User: Here are the target and the starting nanobody.

Target: MYVSVTRSVEGIGMESIHVDDILFLETSQSRILVHTKDGVYYVPNTLERWMRAFGSIGQQFEMVDRCSIANLNRVRRIDPVWCRLYFDDNPSEGAKPCNVARSHYRKVANKIEEIRKA

Nanobody: QVQLVESGGGLVQAGGSLRLSCAASGYTSSIDRMGWFRQAPGKEREGVAAMYIDSGTTLYADSVKGRFTISRDKGKNTVYLQMDSLKPEDTATYYCAALLKYGDGSRPDQWGQGTQVTVSS

Backbone model:
């Protein structure tokens, strides 16, 4: 599945990215940011509509707080102290973590463990 | 925004103690969680201790449980890391950090300057 995204909030620079390249989505200033290893893009709609769409094609996206959804299949490491998800095998390269609300952490961590066992 | 000023590092012998301080100023009501990371040379930065400001819940890395204690001076918006029974493997640069809560979904990190802790054998 490919997702149509833009490089700017104005909608300029339309591109297609594969859903497997998405690390997490978050809201910022009434926009939805799409985070990949290569950059940040913009999409319309709501996080709930995006999570529903991804779920309909079997993608393991999870609401990690009220303003973010994460691609659990892309998670490489978790930090239980700060409730963070890392998507890199080498996070010292300055990769951006995805923050998880404290109340969501146990559910999210359990789902990641289930994915790793499958 | 929020500014973090940290202090308290130094050189100490194994088995010794140090106390780190981190004072927050600015819009401190926006802080969701506050505490420390550490990074040794050639190692990745790792979470050491965190305090969730609203609940007072504290969490620790397994490697420091029972030896380190995070606490708060409510009147000064200051958190402390008491480090007891220090080991050479605790040697690192320690960074105070805060995660902010914003209404627009942004979760920016705020970082202190880092303070060196060196534990000699």

Where do they meet?

Reply: The target is an HTH LytTR-type domain-containing protein from Paenibacillus, possibly just one domain of it. The nanobody's CDR1, CDR2 and framework gather around a target loop bearing Val81 and Trp82, while CDR3 reaches the target's Ser28, Asp65, Arg84 and Asn99. Numbering is sequential along each chain, not by an antibody scheme. All structures and binding effects here are computed rather than measured.

User: The first trial is G35F. The binder's Gly35, in CDR1, only grazes the target's Trp82. What happens?

Reply: It underperforms the start in silico by a wide margin, and no reliable pose emerges. A phenyl ring probably cannot fit where there was only a hydrogen.

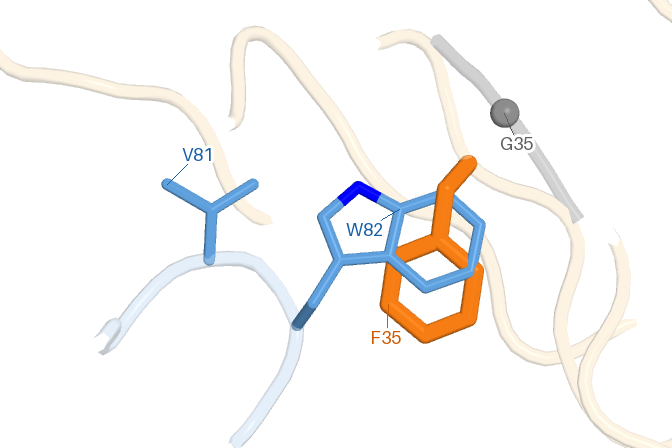
G35F overlaid on the starting pose near the target's Val81 and Trp82, with the old residue gray, the new orange and the target blue. Only one of the repeated predictions is pictured each time, with dashes for its possible hydrogen bonds; the discussion ignores those that don't recur across predictions.

User: What about R107F? The binder's Arg107, in CDR3, forms a salt bridge with the target's Asp65, close to the like-charged Arg66.

Reply: The predicted effect is negative. Phe107 only brushes the target's Asn99, and the framework loses some packing against the target's Arg84 and Pro91. The ring seems to offer little in return for the salt bridge.

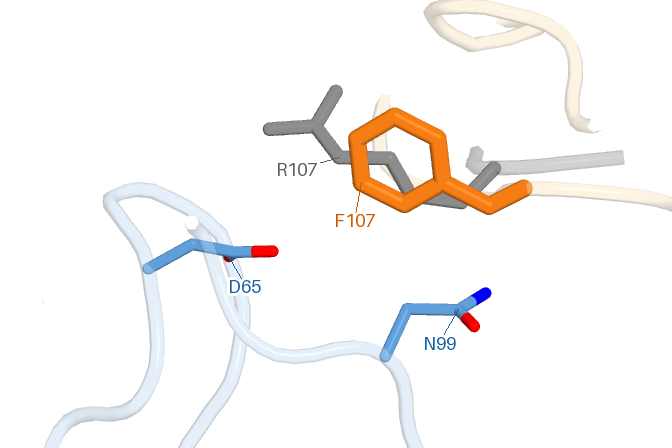
R107F with the target's Asp65 and Asn99.

User: D109G changes another CDR3 residue, Asp109, which pairs with the target's Arg84.

Reply: It is predicted to be deleterious. Gly109 makes no lasting contact, and contacts with the target's Pro91 and the Gln29 backbone disappear too. The charge pair may help anchor the loop.

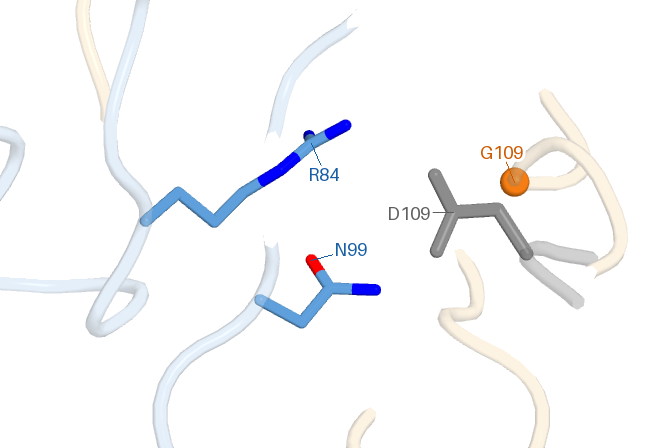
D109G with the target's Arg84 and Asn99.

User: And R107Y, replacing the arginine that pairs with the target's Asp65?

Reply: This underperforms the start in silico. Tyr107 rests against the target's Phe24 and Pro97 instead, while contacts with its Arg84, Pro91 and the Gln29 backbone are lost. The new packing apparently does not compensate.

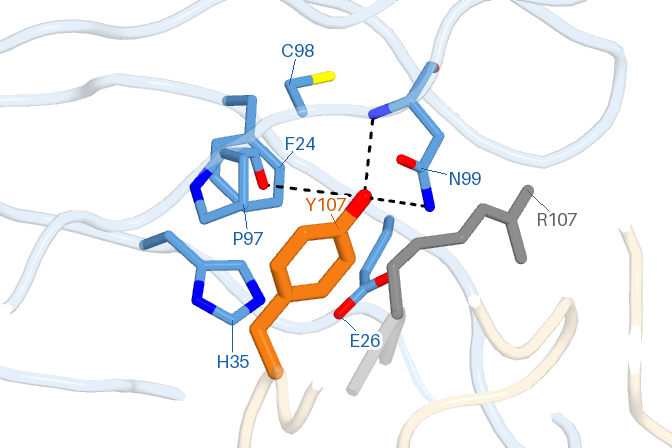
R107Y among target residues including Phe24, Pro97 and Asn99.

User: In CDR3, the binder's Leu99 lies against the target's Asn99. How does L99N fare?

Reply: The predicted effect is strongly negative, and the binding pose becomes uncertain. Asparagine is similar in size but polar, so this spot probably needs leucine's nonpolar surface.

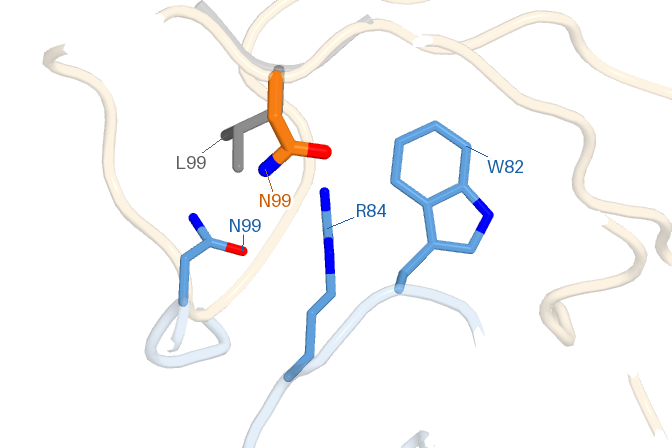
L99N overlaid on the starting pose near the target's Trp82, Arg84 and Asn99.

User: D109N swaps the acid that pairs with the target's Arg84 for an amide. What does that do?

Reply: It is predicted to be highly deleterious. Asn109 still hydrogen-bonds to Arg84, but the binder loses backbone hydrogen bonds at the target's Trp82 and Val100, along with framework packing on Arg84. Both mutations here suggest that the charge matters, though the contacts do not settle why asparagine fares worse than glycine.

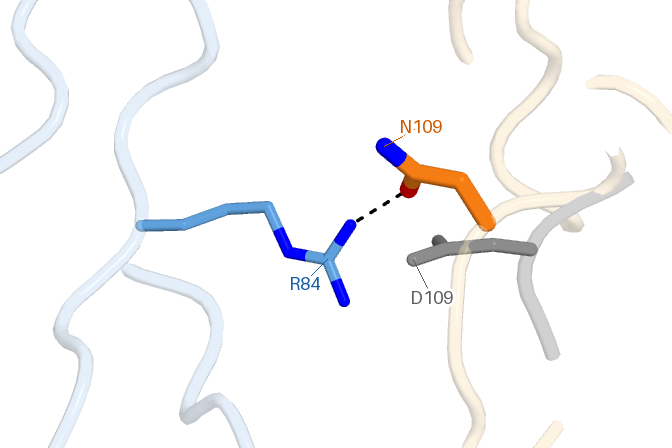
D109N with the target's Arg84.

User: Next come Y52F, A97M, K101R and S106A together. In CDR2, Tyr52 leans on the target's Arg102. In CDR3, Ala97 touches the target's Trp82, Lys101 has no regular partner, and Ser106 hydrogen-bonds to the target's Ser28.

Reply: The combination outperforms the start in silico and becomes the current lead. Phe52 packs against the target's Cys83 as well as Arg102, and Met97 stays against Trp82. Arg101 has no regular partner either, and Ala106 just skims the target's Ser28. Arg107's salt bridge and the framework contact with the target's Pro91 are lost. Fuller nonpolar packing could explain the gain, but no single mutation can be credited.

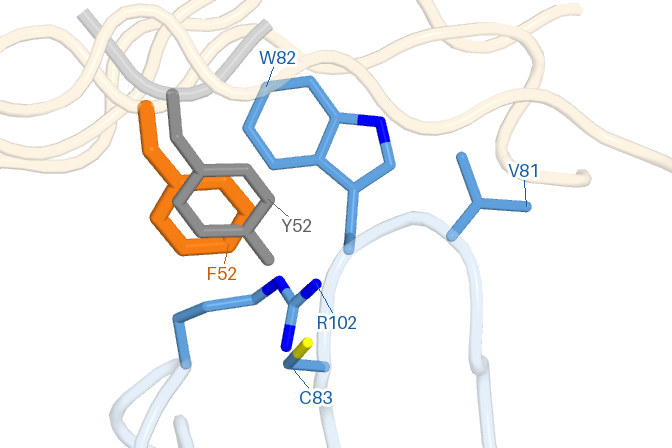
Y52F with the target's Val81, Trp82, Cys83 and Arg102.

User: What about R33D? Arg33, in CDR1, lies against the target's Trp82 and hydrogen-bonds to the backbone of that residue and Val100.

Reply: It underperforms the current lead heavily in silico. The nanobody docks differently, with Asp33 paired to the target's Arg49. A short acid cannot donate hydrogen bonds to backbone carbonyls as arginine does, which probably undoes the original pose.

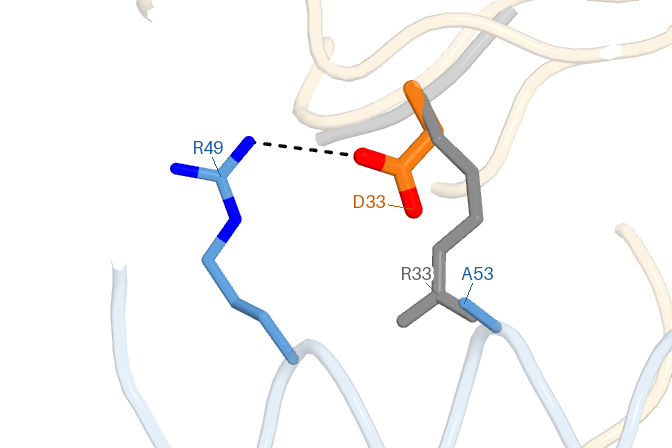
R33D with the target's Arg49 and Ala53.

User: In the current lead, Asp104 of CDR3 hydrogen-bonds to the target's Gln29. How about D104T?

Reply: That is predicted to be neutral, so the lead stays. Thr104 makes only a glancing contact with the target's Ser28, suggesting that the hydrogen bond contributes little.

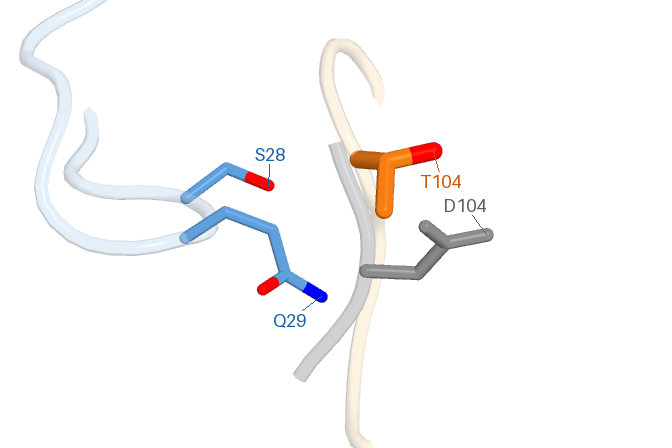
D104T with the target's Ser28 and Gln29.

User: P108A changes a CDR3 proline that has no consistent contact with the target.

Reply: The predicted effect is positive, and this becomes the current lead. Ala108 has no consistent contact either, but neighboring Arg107 regains its salt bridge to the target's Asp65. Removing proline's backbone constraint may let the loop settle more favorably.

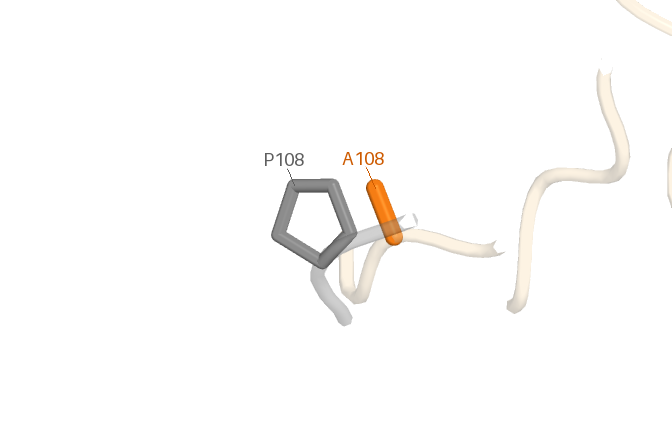
P108A, with no target residue close enough to be drawn.

User: What about R33L, G35T, L99M and R107K together? Arg33 holds the target's backbone at Trp82, Cys83 and Val100, and Gly35 grazes Trp82. Leu99 meets the target's Asn99, while Arg107 bonds to its Asp65 and Ser68.

Reply: The set is predicted to be deleterious. The pose changes, placing Leu33 against the target's Ala53 and Met99 against its Arg52, with Thr35 and Lys107 lacking stable partners. Losing Arg33's hydrogen bonds is a plausible cause, as with R33D, but the four effects cannot be separated.

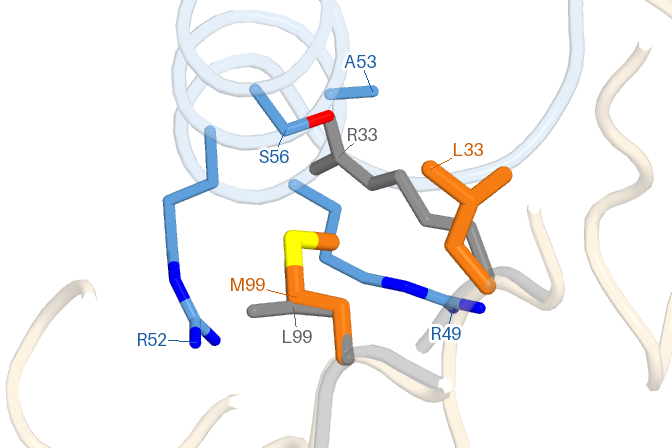
R33L and L99M with the target's Arg49, Arg52, Ala53 and Ser56.

User: F52Y, M97A and A106S restore starting residues and come with R107Y. At present, those four positions touch the target's Cys83 and Arg102, its Trp82, its Ser28, and its Asp65 and Ser68, respectively.

Reply: This variant underperforms the current lead in silico. Tyr52 trades packing on Cys83 for a hydrogen bond to the target's Val81 backbone, Ala97 still meets Trp82, and Ser106 only brushes the target's Thr27 and Ser28. Tyr107 hydrogen-bonds to Asp65 and touches the target's Asn99, while the binder's Arg101 gains a salt bridge to Asp65. The reversions may cost packing, but R107Y was also unfavorable alone, so the cause is unresolved.

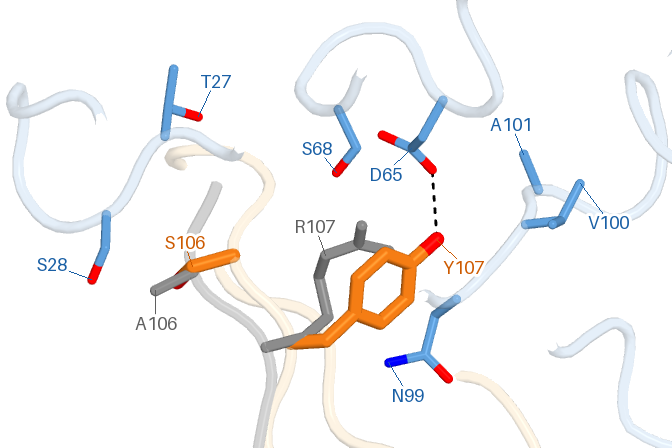
R107Y and A106S with target residues including Ser28, Asp65 and Asn99.

User: How does G35W do, at the glycine beside the target's Trp82?

Reply: The predicted effect is sharply negative, with no dependable pose. Like phenylalanine, tryptophan probably overcrowds this spot.

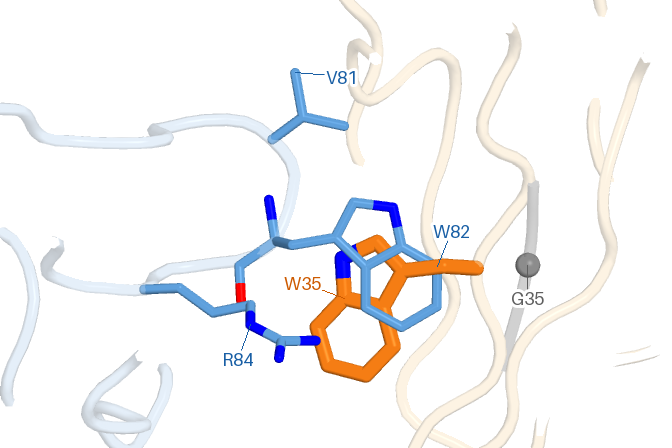
G35W overlaid on the lead's pose near the target's Val81, Trp82 and Arg84.

User: And G35S, a small side chain beside that same Trp82?

Reply: It too is predicted to be strongly deleterious, leaving the pose uncertain. Either there is no room for even a small side chain, or the binder needs glycine's backbone freedom here.

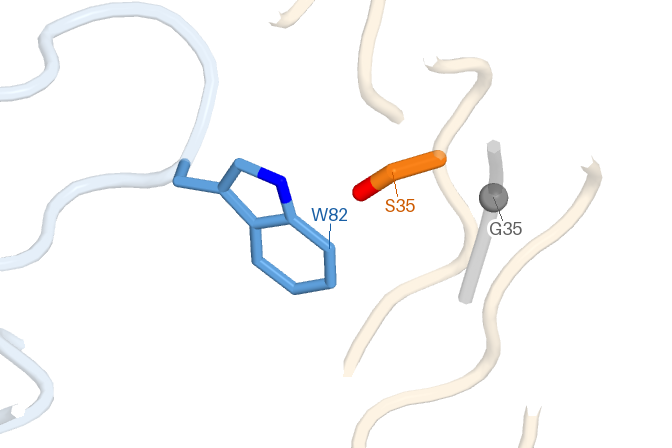
G35S with the target's Trp82.

User: What about R107H? Arg107 currently has a salt bridge to the target's Asp65 and a hydrogen bond to its Ser68.

Reply: It outperforms the current lead in silico and replaces it. His107 packs against the target's Asn99 and makes a backbone hydrogen bond with its Lys96. The binder's Arg101 takes over Asp65, and Ala106 packs on the target's Glu26 and pairs backbone to backbone with Thr27, though Asp104 leaves the target's Gln29. Histidine, smaller than phenylalanine or tyrosine, may allow a better loop arrangement. Those rings were tried in other backgrounds, so the comparison is imperfect.

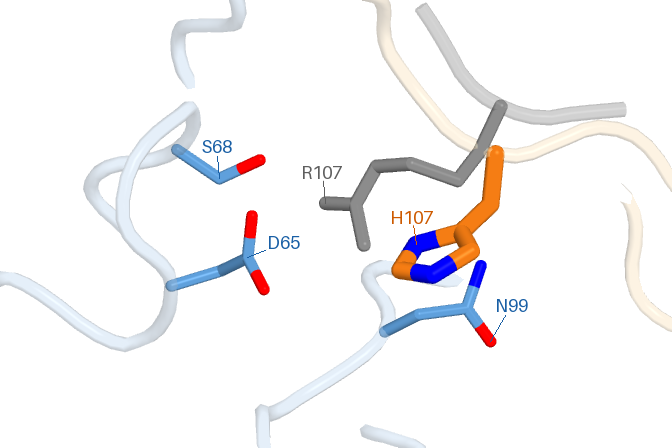
R107H with the target's Asp65, Ser68 and Asn99.

User: Next are G35R, R101L, A106V and D109T. Gly35 grazes the target's Trp82, and Arg101 pairs with its Asp65 while lying against Arg66. Ala106 contacts the target's Glu26 and Thr27, and Asp109 pairs with its Arg84.

Reply: Together they underperform by a large margin in silico and yield no trustworthy pose. They remove two salt-bridging side chains and fill the glycine position, any of which could be responsible.

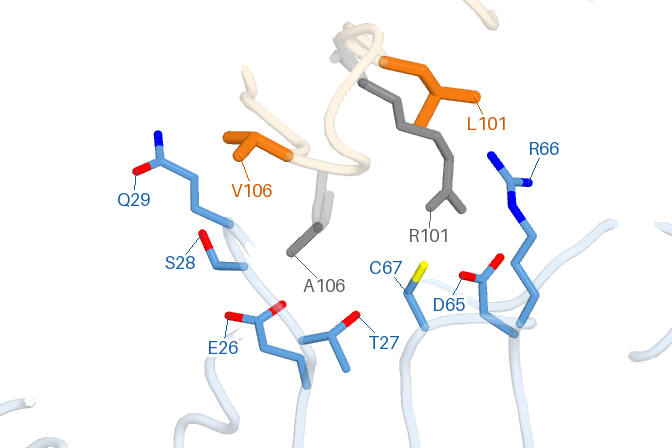
R101L and A106V overlaid on the lead's pose near target residues including Glu26, Thr27, Asp65 and Arg66.

User: And A50L, L99I, G105F and D109E? Ala50, in CDR2, sits against the target's Val81 and Trp82. In CDR3, Leu99 meets the target's Asn99, Gly105 skims its Thr27 and Cys67, and Asp109 pairs with its Arg84.

Reply: The predicted effect is strongly negative, again without a settled pose. Added bulk at binder positions 50 and 105 may cause crowding, but even the two conservative mutations cannot be cleared.

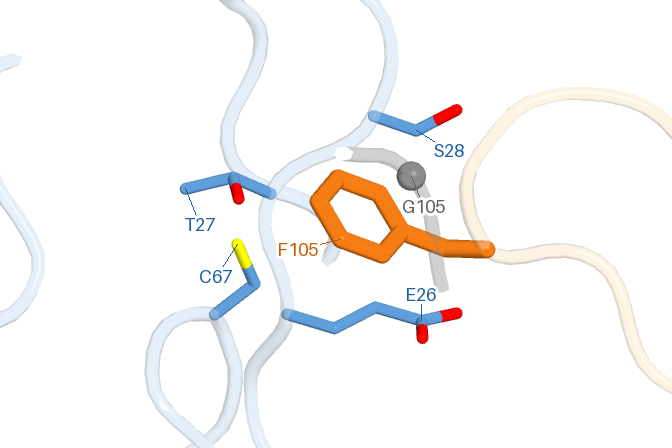
G105F with the target's Glu26, Thr27, Ser28 and Cys67.

User: Which design comes out best overall?

Reply: The one carrying Y52F, A97M, K101R, S106A, R107H and P108A. It far outperforms the start in silico, and its interface is predicted with confidence.

Final sequence: QVQLVESGGGLVQAGGSLRLSCAASGYTSSIDRMGWFRQAPGKEREGVAAMFIDSGTTLYADSVKGRFTISRDKGKNTVYLQMDSLKPEDTATYYCMALLRYGDGAHADQWGQGTQVTVSS

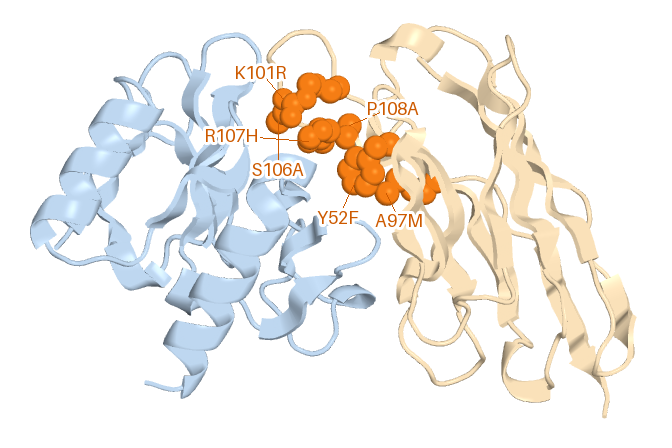
The final complex, with the target pale blue, the binder pale orange and side chains that differ from the start as orange spheres.

User: What does this target want from a binder?

Reply: The predictions favor a close fit around the target's Trp82. On the binder, that means arginine at 33 to hydrogen-bond to the target backbone, glycine at 35, and nonpolar packing from Phe37, Ala50, Phe52 and Met97 along the target's Val81 to Cys83. Phe52 and Met97 are supported only as part of a group.

In CDR3, they favor leucine at 99 against the target's Asn99, aspartate at 109 for its Arg84, and an arginine for its Asp65, supplied in the final design by position 101. Histidine at 107 and alanine at 108 each improve predicted binding, while position 104 tolerates threonine in an earlier lead.

They disfavor every side chain tried at binder position 35, an acid at 33, asparagine at 99, loss of the charge at 109, and phenylalanine or tyrosine at 107.